# Mutations in a minibinder against a Chengkuizengella MarR regulator

The target is a MarR family transcriptional regulator from Chengkuizengella.

Target sequence: MCNIVHYMNYIYTKNQRDGVMDKNKLNSLIERYEEVYVVASRKINSMMEEQLEIELTKDQFTTLRFLNFFGPCPSSELAELCDVNRSAITAMVDRLVSKGFATRIPSDTDRRVILIKITEQGKIVLEKGQEKVHQFIGSILHHFEEKEIEQFITMYEKIARVLTDQIEREV

Starting binder sequence: SKTLKERILKKVLNFLLFRFQKIVERRNKDLSEEEKKKKLRKFYLLLKRAMRKNPDASLEEVVKMMIDIFKEEVKKV

Nothing here is measured experimentally; all structures and effects on binding are computed predictions.

## Trial 1: S1H

S1H replaces the binder's N-terminal serine, a loop residue with no stable target contact. Predicted binding with S1H holds. The histidine finds no partner either, which probably explains the lack of effect, and the starting design is retained.

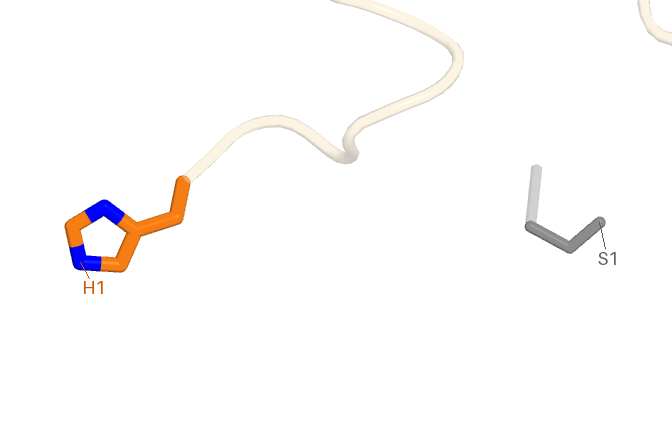
S1H, with the old binder laid onto the new pose, the old side chain gray and the new one orange; target residues, otherwise blue, are too distant to be drawn. Throughout, dashed lines are the polar contacts of just the one model drawn; the discussion ignores those that don't recur across predictions.

## Trial 2: L40F and F70N

Binder L40, in helix 2, rests against target F69 and F70, while the binder's own F70, in helix 3, contacts target V171. One would expect the L40F/F70N variant to bind more weakly than the best design so far. F40 keeps both aromatic partners, but N70 only grazes V171. Exchanging a large nonpolar side chain for a small amide plausibly costs hydrophobic contact, although this trial cannot separate the mutations. Neither is kept.

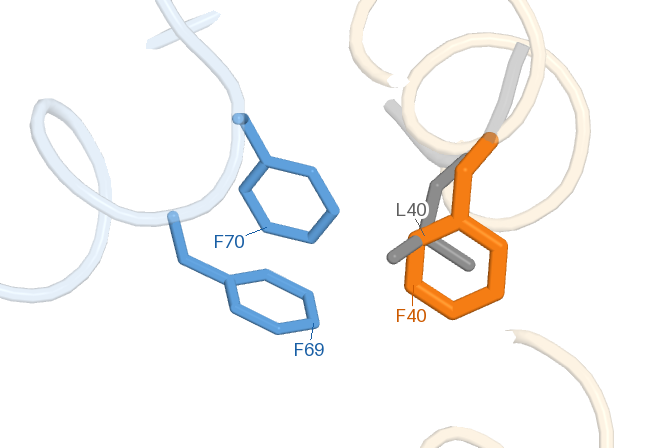
L40F beside target F69 and F70.

## Trial 3: L45F and K64H

Binder L45, in helix 2, sits against target E77, E80 and L81; K64, in helix 3, has no lasting contact. Computed binding of the L45F/K64H variant is far weaker than that of the best design so far. The binder cannot be placed reliably on the target, so its new contacts are unknown. A rigid ring may be too bulky for the space that leucine fills, but an effect of K64H cannot be excluded. The pair is discarded.

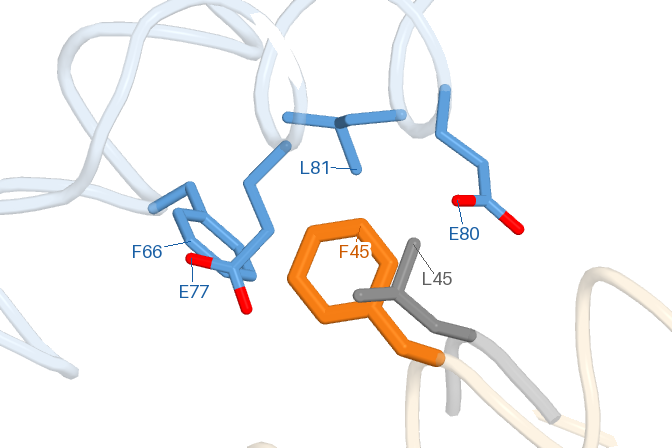
L45F with target F66, E77, E80 and L81.

## Trial 4: K48A and K71N

In helix 2, binder K48 lies against target L81 and forms a salt bridge with D83. In helix 3, binder K71 contacts target E170 and hydrogen-bonds to its backbone. With K48A and K71N in place, the target is predicted to be engaged worse than by the best design so far. N71 preserves the hydrogen bond, whereas A48 loses both partners and merely brushes target E80. The missing salt bridge is a likely cause, though contacts also rearrange elsewhere. Both lysines stay.

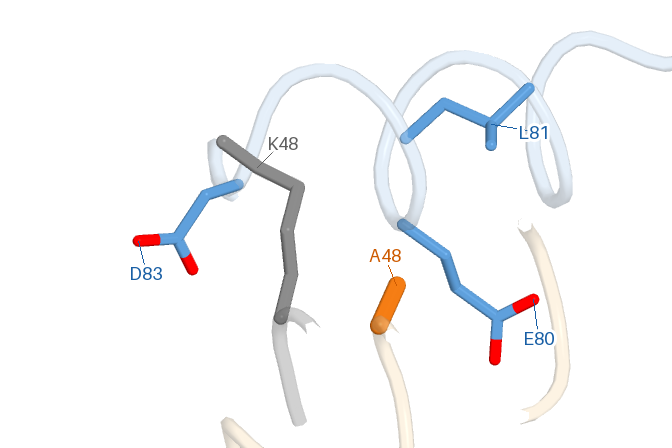
K48A near target E80, L81 and D83.

## Trial 5: I23V and L40F

Binder I23, in helix 1, makes marginal contact with target E168, and binder L40 lies against target F69 and F70. As for I23V with L40F, the modelled binder ends up binding about as well as before. V23 skims target E168 and V171, and F40 again keeps the leucine's partners. The tolerance of L40F here points to F70N as the likelier liability in trial 2. Neither mutation is carried forward.

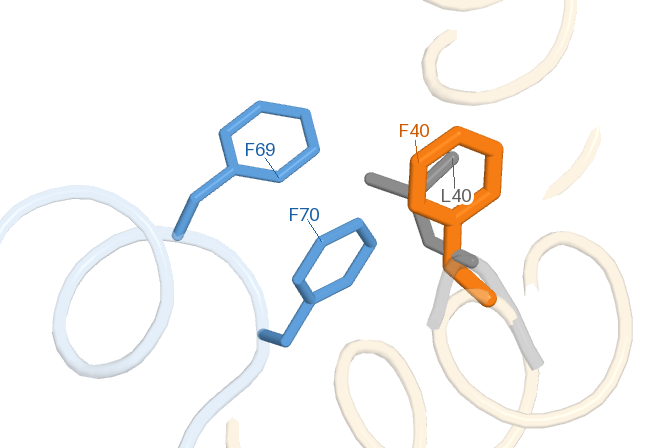
L40F with target F69 and F70.

## Trial 6: F20W and F70L

Consider F20W and F70L, which replace binder residues contacting target I167 from helix 1 and target V171 from helix 3, respectively. Relative to the best design so far, predicted affinity is neither raised nor lowered. W20 has no persistent contact, suggesting that the packing at position 20 is dispensable. L70 still meets V171, so a nonpolar side chain apparently suffices where asparagine does not. The starting design remains the best so far.

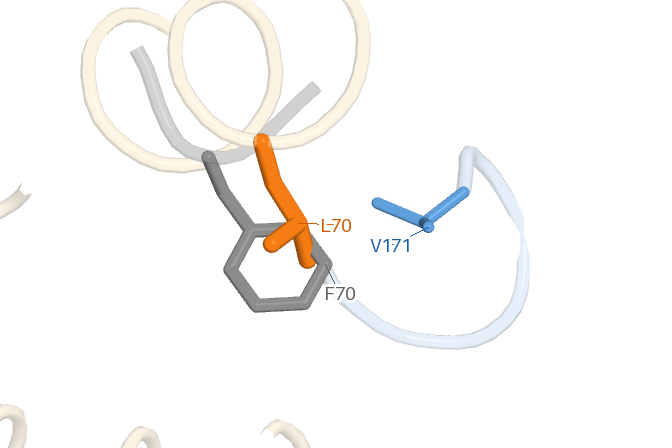
Binder mutation F70L next to target V171.

## Trial 7: I23V and K75L

Binder I23 only just reaches target E168, and binder K75, in helix 3, is similarly peripheral to target V171. Binding with I23V and K75L is predicted to hold. V23 remains marginal. L75 settles against V171, while binder F70 leaves V171 for target I167. This exchange of partners may explain why the added leucine brings no net gain, and the pair is not adopted.

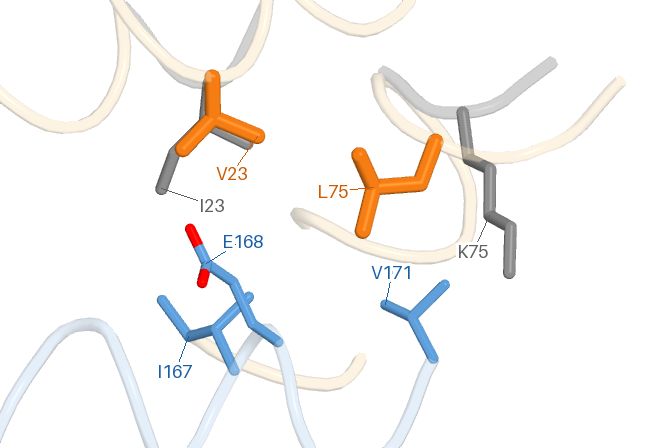
I23V and K75L with target I167, E168 and V171.

## Trial 8: L45Q and L59F

Binder L45 contacts target E77, E80 and L81, and binder L59, in helix 3, contacts target N3. One would expect the L45Q/L59F variant to bind far more weakly than the best design so far. No dependable binding arrangement emerges, and the variant is dropped. Together with trial 3, this suggests that position 45 needs both the shape and the nonpolar character of leucine, although each trial includes a second mutation.

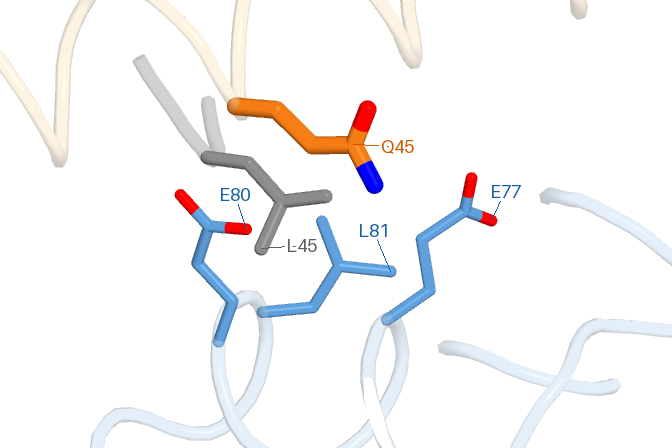
L45Q with target E77, E80 and L81.

## Trial 9: R7Q

R7Q replaces an arginine in binder helix 1 that lies near another positive charge, target R42. Predicted binding of this variant is far stronger than that of the best design so far. Q7 lies against target Y37 and hydrogen-bonds to it, so the gain probably comes from exchanging repulsion for a favorable neutral contact.

The binder also shifts. Its F15 and L16 pick up target T164 and I167, which its R19 and F20 release, and its I8 leaves target Y37. This repositioning may contribute as well. R7Q is carried forward.

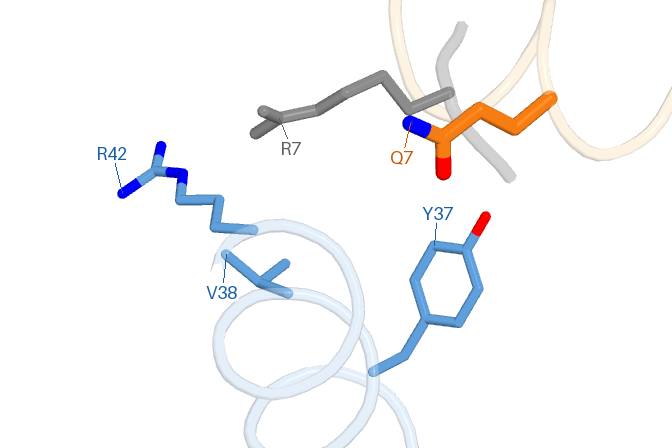
R7Q with target Y37, V38 and R42.

## Trial 10: K71V

In the R7Q design, binder K71 contacts target E170 and V171, forming a salt bridge and a backbone hydrogen bond with E170. With K71V in place, the modelled target is engaged about as well as by the best design so far. V71 makes no stable contact, and binder L16 loses target I167. The lysine's interactions therefore seem to matter little, perhaps because they involve the very end of the target chain. This also makes K48A the likelier cause of the decline in trial 4. K71V is not kept.

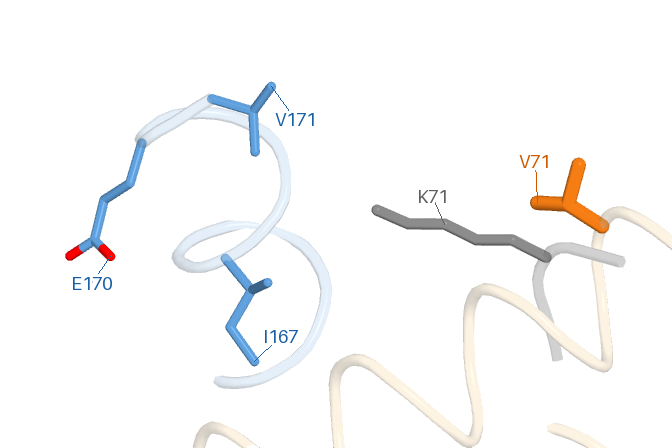
K71V near target I167, E170 and V171.

## Trial 11: K11L and L59R

Binder K11, in helix 1, now only grazes target Y156, and binder L59 rests on target Y7. As for K11L with L59R, the binder is predicted to end up binding better. L11 nestles against Y156, I159 and A160 on a target helix, while R59 makes only slight contact with target L163. Binder S1 gains a hydrogen bond to target E34, and binder T3 and Q7 gain packing against target Y37 and Y33, respectively.

Leucine suits this largely nonpolar patch better than a charged lysine, making K11L the more plausible source of the gain, but neither mutation is tested alone. Both are carried forward with R7Q.

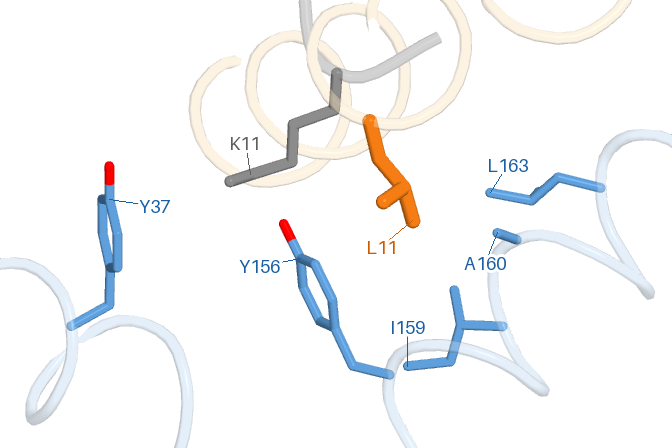
K11L with target Y37, Y156, I159, A160 and L163.

## Trial 12: R49M and K71Y

Consider R49M and K71Y: binder R49, in helix 2, forms a salt bridge with target E80, and binder K71 now just brushes target Q166. Relative to the best design so far, computed affinity is lowered. M49 has no steady partner, Y71 leans on target I167, and several contacts near the binder's N-terminus disappear. Methionine cannot replace the charge pair, a loss that may outweigh the tyrosine's packing. Both mutations are discarded.

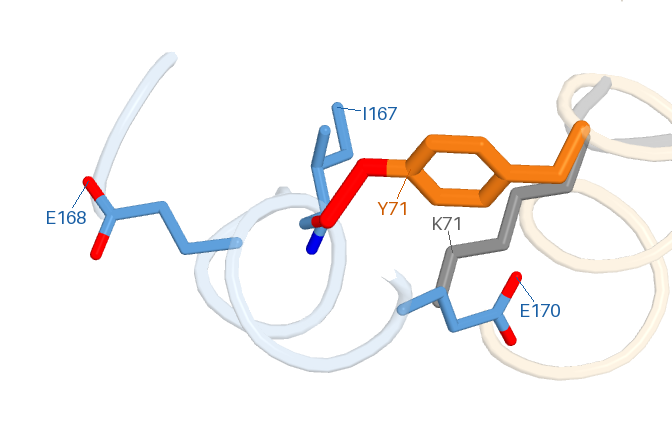
K71Y, with the old binder laid onto the new pose, near target I167, E168 and E170.

## Trial 13: I8L

Binder I8, in helix 1, now contacts target L163. Predicted binding with I8L holds. L8 meets the same residue, suggesting that either aliphatic shape fits. The hydrogen bond from binder S1 and some packing by binder T3 and Q7 are lost without evident cost. I8 is retained.

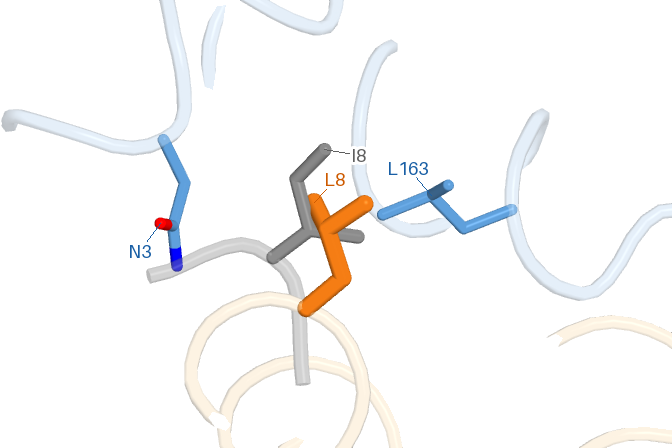
I8L with target N3 and L163.

## Trial 14: K64R

Binder K64 has no stable partner on the target. One would expect the K64R variant to bind about as tightly as the best design so far. R64 keeps the positive charge and scarcely reaches target E170, probably too little contact to matter. Some contacts of binder S1, T3 and Q7 again lapse. The mutation is not adopted.

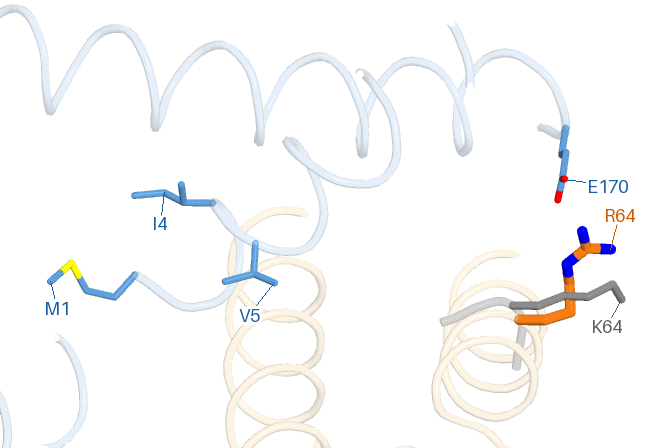
K64R with target M1, I4, V5 and E170.

## Trial 15: R19F and D68E

Binder R19, in helix 1, lightly touches target I167 and E168; binder D68, in helix 3, has no lasting contact. Modelled binding of the R19F/D68E variant is weaker than that of the best design so far. F19 reaches target A160 and L163, while E68 remains unengaged. The binder shifts, gaining a salt bridge from its R26 to target E168 but losing contacts at its N-terminal end. The ring may disturb helix 1 by competing for a surface already covered by binder I8, L11 and F15, though its effect is not isolated. The pair is dropped.

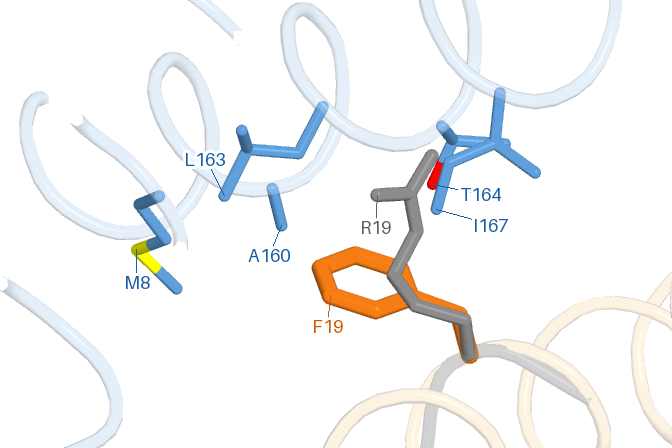
R19F, with the old binder laid onto the new pose, near target M8, A160, L163, T164 and I167.

## Trial 16: E60R

Binder E60, in helix 3, makes no persistent target contact. With E60R in place, the target is predicted to be engaged about as well as by the best design so far. R60 also lacks a partner, which probably explains why reversing the charge matters so little. E60 stays.

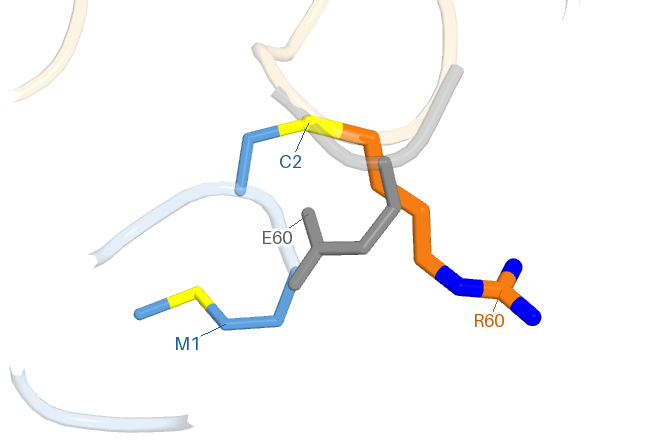
E60R near target M1 and C2.

## Trial 17: S1H

Binder S1, unengaged in trial 1, now hydrogen-bonds to target E34. As for S1H, the binder is expected to end up binding about as well as before. H1 only skims that glutamate, while the binder's own E34 gains contact with target P72. The terminal hydrogen bond appears dispensable, consistent with trials 13, 14 and 16, where it also disappears. S1H is not kept.

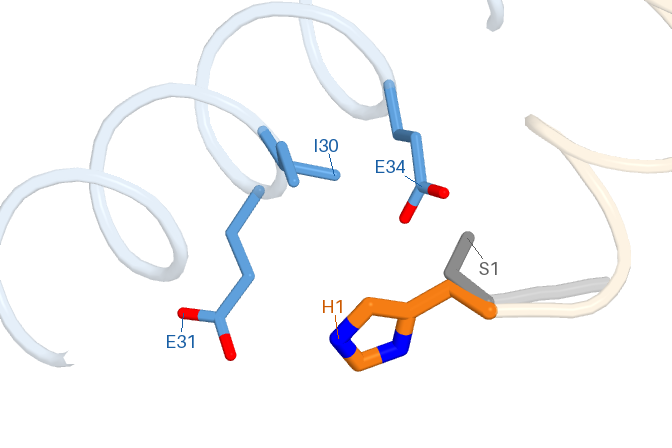
S1H with target I30, E31 and E34.

## The design with R7Q, K11L and L59R

The best design overall carries R7Q, K11L and L59R. Its interface is modelled with confidence, and it is predicted to bind far better than the starting design.

Final binder sequence: SKTLKEQILKLVLNFLLFRFQKIVERRNKDLSEEEKKKKLRKFYLLLKRAMRKNPDASREEVVKMMIDIFKEEVKKV

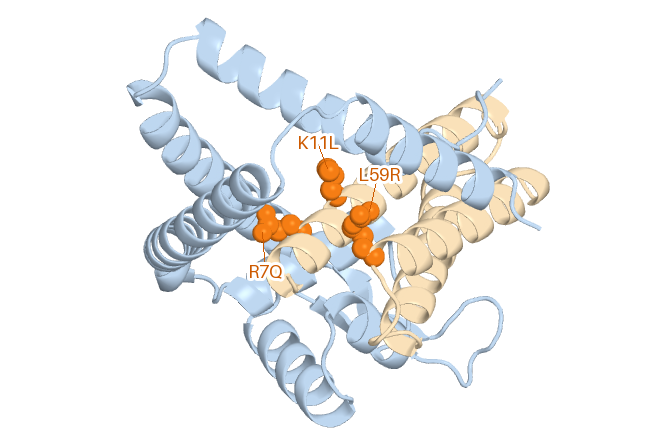
The final complex, with the target pale blue, the binder pale orange and the side chains introduced by R7Q, K11L and L59R as orange spheres.

Along binder helix 1, the predictions most clearly favor a neutral hydrogen-bonding residue, glutamine, at position 7, facing target Y33 and Y37. Beyond it they favor nonpolar side chains at positions 8, 11, 12, 15 and 16, covering the target surface from Y156 to I167, although the support for L11 comes from a paired mutation.

Helix 2 carries the other main part of the interface. Binder K37, L40 and Y44, joined by L17 from helix 1, cover the aromatic patch at target F69 and F70, and binder L45 fits against target E77, E80 and L81. Positive side chains at binder positions 41, 48 and 49 pair with target E77, D83 and E80, respectively. In helix 3, a nonpolar residue appears preferable at position 70. Positions never mutated, including 41 and 44, are implicated by their modelled contacts alone.

The predictions disfavor a positive charge at binder position 7, near target R42. With the lesser certainty of paired mutations, they also disfavor aromatic or polar replacements for L45, removal of the charges at 48 and 49, and phenylalanine at 19. The substitutions tested singly at binder positions 1, 8, 60, 64 and 71 offer no predicted gain.